Side-chain preferences of a minibinder for a T9SS type A sorting domain

The starting design is a 94-residue minibinder modelled with its β-strands lying against the strands and an adjoining loop of its target, a T9SS type A sorting domain-containing protein from Paramuribaculum intestinale.

Target sequence: MPDIMVGEGMLTLNAATGKSETFHIYGITGQLIKRLEIKAGDSAQLELQRGVYIVKCSHWARKIMVK

Starting design: DEDEDDLIRLARLAKKNGKYYLAGDVEEDGKLIDKTARISKKLFKEYKKKMKKLGKGDNFFDLEFEDGNEFVMVFLDEDQEEDYEAILKFIKEQ

Binder F61, M73 and F75 gather around target I54, while binder L63, F65 and F71 meet the target loop at I28 and T29. Binder R12 hydrogen-bonds to that loop's backbone. Binder I8 rests on target H24 and K56, binder L10 lies on target Y26, and binder D6 forms a salt bridge with target R35. All structures and effects on binding are computed, reflecting a prediction model's judgement of the interface rather than any measurement.

1. F71S is predicted to be harmful. Binder F71, on strand 5, lies against target T29, and with serine the design has no reliably modelled placement. A small polar side chain probably cannot cover the loop as the ring does.

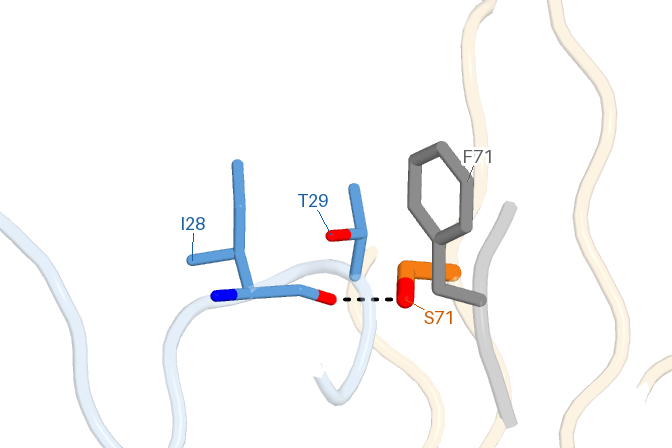
F71S beside target I28 and T29, with the old side chain in gray, the new one in orange and target residues in blue. The close-ups each come from a single predicted structure, whose polar contacts are dashed; the text follows the consensus of the predictions, so the two can differ.

2. F71V, again made on the starting design, is also predicted to be harmful. Valine keeps the position hydrophobic, yet the binder's placement becomes uncertain, which suggests that reaching target T29 takes size as well.

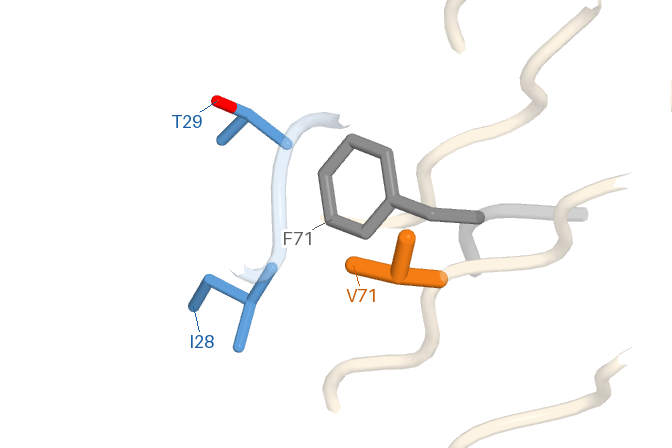
F71V beside target I28 and T29.

3. Together, F61W/F75V are predicted to be harmful. Binder F61, on strand 4, contacts target I54, A61, R62 and K63, while binder F75, on strand 5, covers target Y26, I54, K56 and A61. No dependable complex emerges, and either crowding by tryptophan or a gap left by valine could be responsible.

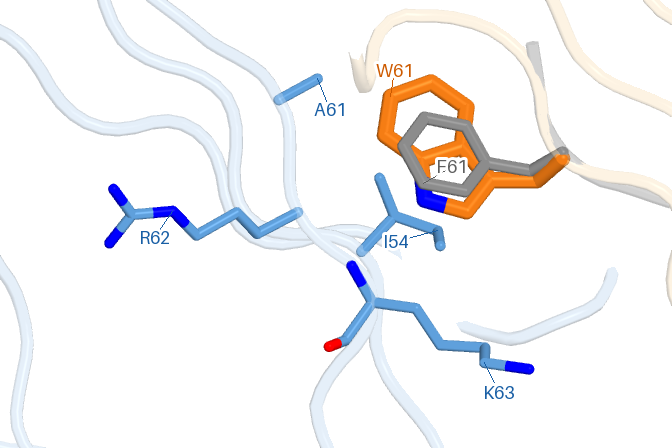
F61W laid onto the earlier design's pose, with target I54, A61, R62 and K63.

4. The single edit F61S is predicted to be harmful. It removes the ring that lies across target I54 and A61 to K63, and the binding mode is left unresolved. Serine presumably offers this patch too little nonpolar surface.

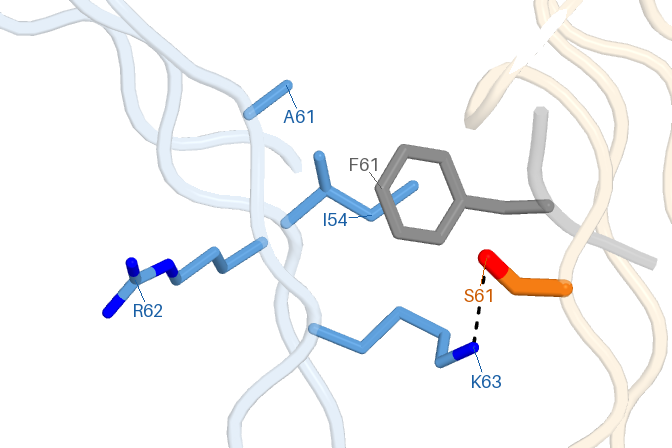
F61S with target I54, A61, R62 and K63.

5. D1Y/F61Y is predicted to be a harmful pair. The first edit removes a like charge near target E37, and the second adds a hydroxyl to the ring facing target I54. The design cannot be placed with confidence. Burying that hydroxyl may be costly, but the two effects are not separated.

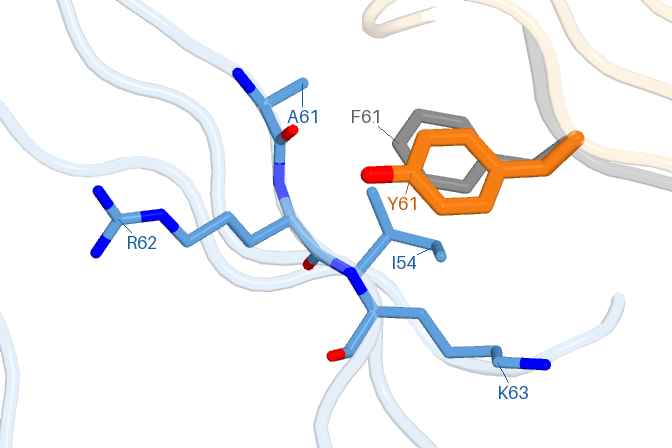
F61Y laid onto the earlier design's pose, with target I54, A61, R62 and K63.

6. For F71Q, the predicted effect is harmful. Glutamine is longer than serine or valine, but it too yields no trustworthy arrangement. Its flexible, polar side chain seems a poor substitute for a flat ring against target T29.

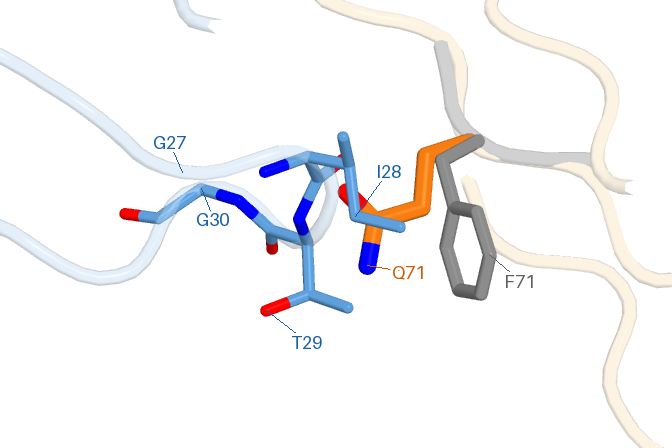
F71Q laid onto the earlier design's pose, with target G27, I28, T29 and G30.

7. D5N/F71V is predicted to be harmful. Binder D5 is a loop residue with no lasting target contact, whereas binder F71 gives up its ring at target T29. The placement is uncertain, as with F71V alone, so D5N offers no evident rescue.

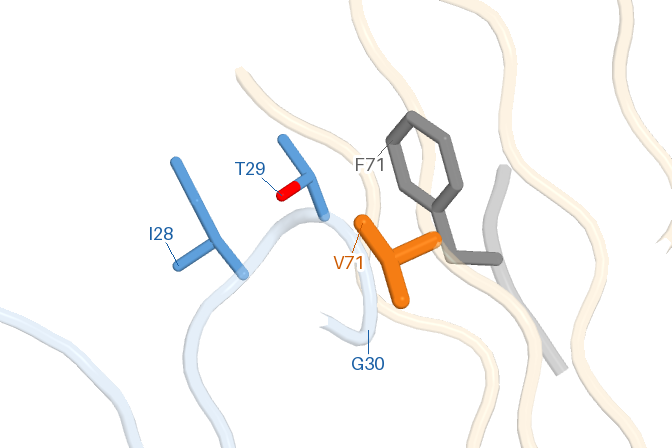
F71V beside target I28, T29 and G30.

8. The combination F61Q/F71G is predicted to be harmful, leaving the starting design as the running best. Rings are removed from both the target's I54 patch and its T29 loop, which probably explains why no convincing complex is modelled. Glycine may also loosen the binder's strand.

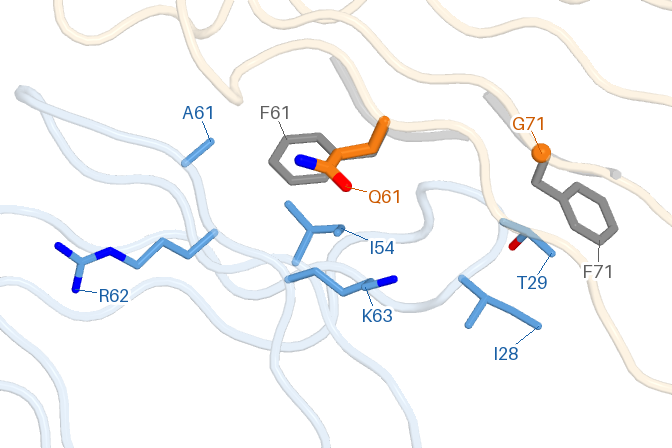
F61Q/F71G laid onto the earlier design's pose, with target I28, T29, I54, A61, R62 and K63.

9. R38E/F65D is predicted to be very helpful, and both edits pass into the new running best. Binder position 38, on strand 3, has no stable target contact before or after. On strand 4, binder F65 rests on target I28, which the aspartate only grazes. Binder L63 gains contact with target I54, and binder R12 loses its hydrogen bond to the backbone of target T29. These contacts hardly explain so large a gain. A more negative binder may suit a target face bearing R35, K56, R62 and K63, but neither edit can be credited alone.

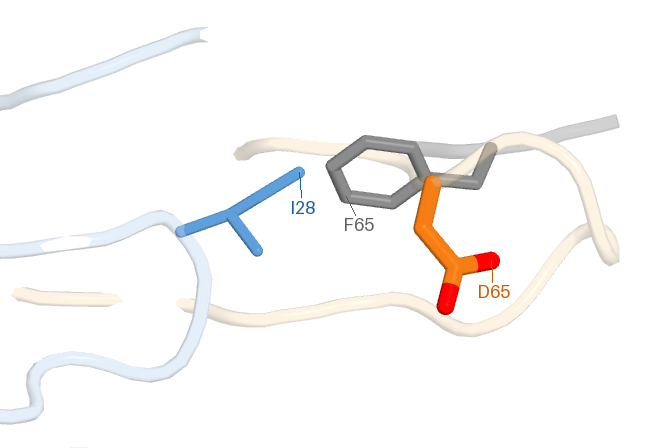
F65D beside target I28, with the old binder laid onto the new pose.

10. E64F/F71Y is predicted to be harmless, about level with the running best, and is not carried forward. Binder position 64 only brushes target I28 with either side chain. Binder F71 now covers target I28 and T29, and tyrosine does the same, suggesting that this site accepts a hydroxyl if the ring remains.

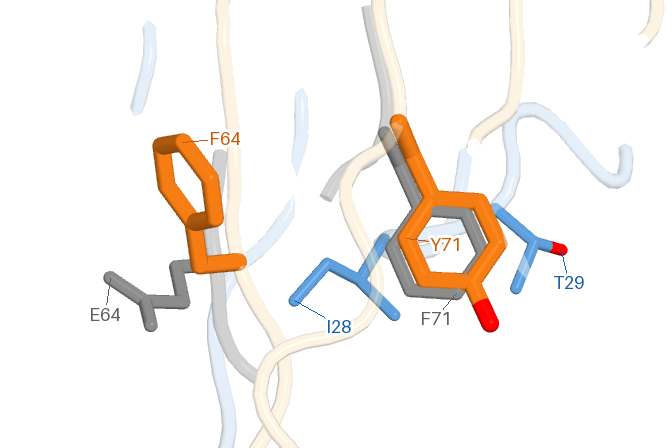
E64F/F71Y beside target I28 and T29.

11. With F61Q/F71I, the predicted effect is severely harmful. The binder loses one ring from the target's I54 patch and another from target I28 and T29, and its position is no longer well defined. The result agrees with earlier losses at both sites, though each edit's share is unknown.

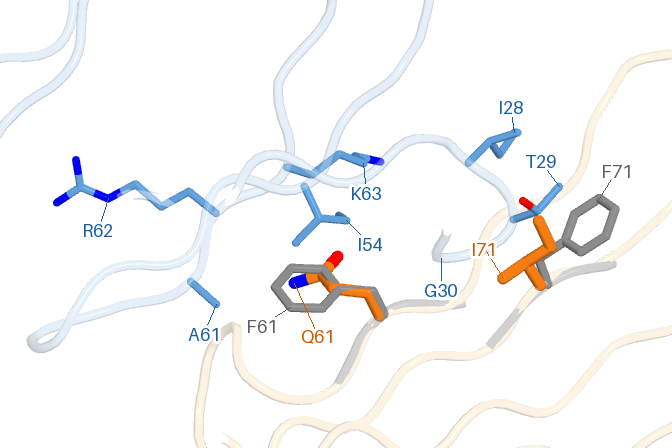
F61Q/F71I laid onto the earlier design's pose, with target I28, T29, G30, I54, A61, R62 and K63.

12. F71V, this time on the R38E/F65D background, is predicted to be harmful. Valine keeps the contact with target T29 but loses target I28, and a new contact between binder M73 and target Y26 does not compensate. The ring's advantage appears to lie in spanning both loop residues.

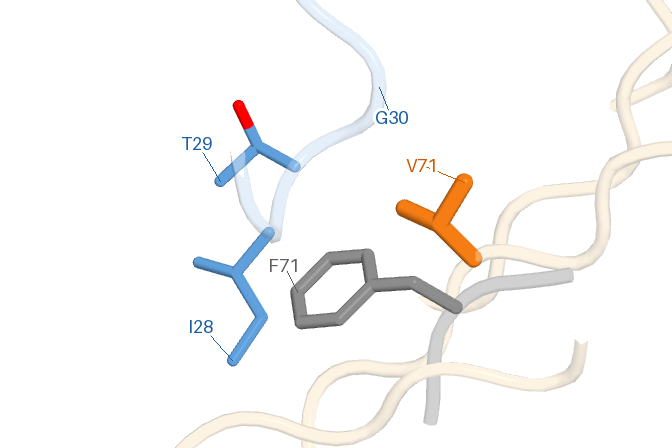
F71V with target I28, T29 and G30.

13. E64D/M73Y is predicted to be strongly harmful. Binder E64 scarcely meets target I28, whereas binder M73, on strand 5, fits against target G30 and I54. The edited design finds no reliable position. A rigid tyrosine crowding the space of a flexible methionine is the likelier cause, although the aspartate could contribute by weakening its strand.

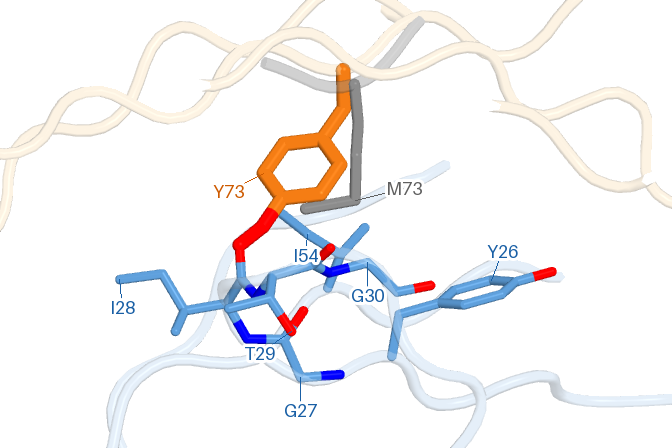
M73Y among target Y26, G27, I28, T29, G30 and I54.

14. The pair L63F/F71Y is predicted to be harmful. Binder L63, on strand 4, touches target I28, V52 and I54, and phenylalanine keeps these while adding target K63. Binder Y71 retains the loop contacts, and binder M73 gains target I28. The added contacts do not explain the decline. Since F71Y is tolerated in design 10, a poor fit of the larger F63 is plausible but unproven.

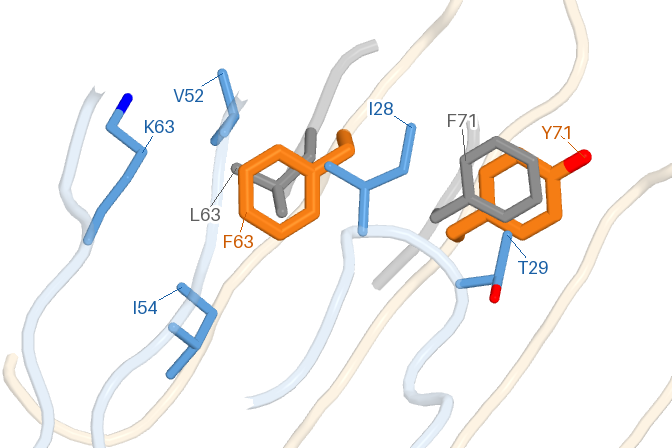
L63F/F71Y with target I28, T29, V52, I54 and K63.

15. R12K is predicted to be harmless but brings no clear gain, so the running best keeps arginine. Both side chains reach from binder strand 1 to target G30, and lysine also hydrogen-bonds to that residue's backbone. Either long, basic side chain seems adequate here.

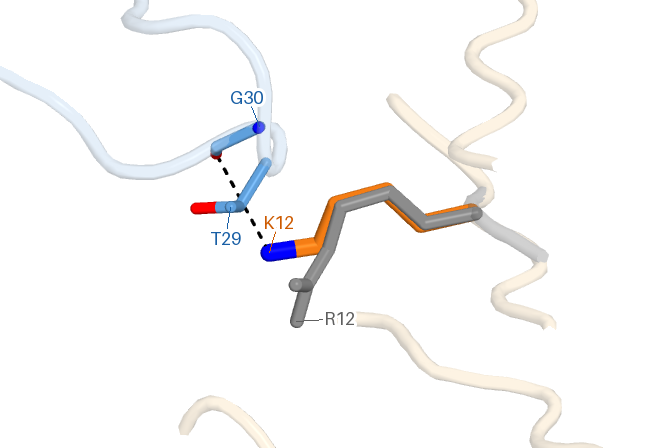
R12K beside target T29 and G30.

16. I8P is predicted to be helpful and joins the running best. In the binder's N-terminal loop, proline keeps isoleucine's contacts with target H24 and K56 and adds target Y26. Binder R12 also regains its hydrogen bond to the backbone of target T29. Proline often stacks well against aromatic rings, and its restricted backbone may steady the loop.

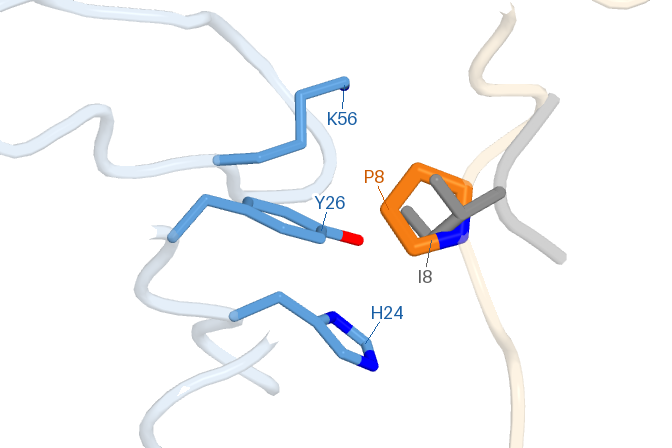
I8P with target H24, Y26 and K56.

17. P8A is predicted to be harmful, so proline stays. Alanine makes only glancing contact with target H24, Y26 and K56, against which proline sits closely. The benefit of proline therefore seems to come from its ring, through packing or rigidity, and not simply from being smaller than isoleucine.

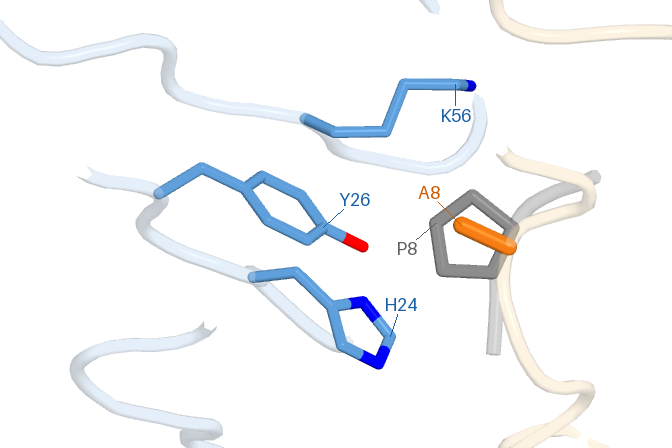
P8A with target H24, Y26 and K56.

The best design overall is design 16, which carries I8P/R38E/F65D. Its interface is modelled with confidence and is predicted to be far better than that of the start.

Final design: DEDEDDLPRLARLAKKNGKYYLAGDVEEDGKLIDKTAEISKKLFKEYKKKMKKLGKGDNFFDLEDEDGNEFVMVFLDEDQEEDYEAILKFIKEQ

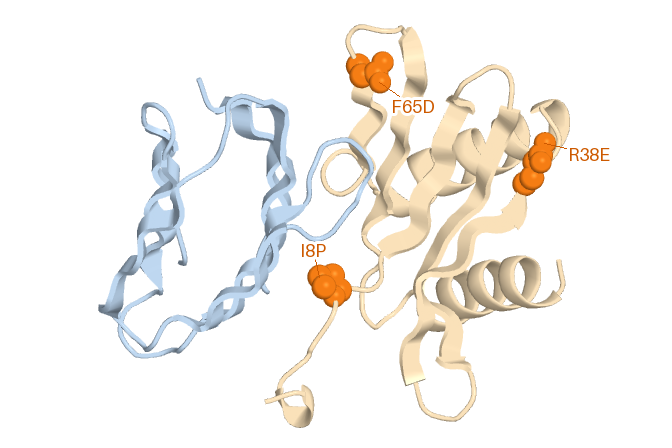
The final complex, with the target in pale blue, the binder in pale orange and side chains that differ from the start as orange spheres.

Against this target, the predictions favor a hydrophobic sheet face centred on target I54 and extending over the target loop from I28 to G30. On the binder, this means phenylalanine at 61 and an aromatic ring at 71, where tyrosine also appears acceptable. Binder L63, M73 and F75 complete the surface, although their replacements are seen only in paired edits. At the edge, the predictions favor proline at binder position 8, against target H24, Y26 and K56, and accept arginine or lysine at binder position 12. Binder D6 and L10 keep their contacts with target R35 and Y26 respectively, with no alternatives tested. The acidic binder residues E38 and D65 are favored as a pair, despite making little direct contact. The predictions argue against small or non-aromatic side chains at binder positions 61 and 71, against alanine at 8 and, less certainly, against extra bulk at 61, 63 or 73 or a smaller residue at 75.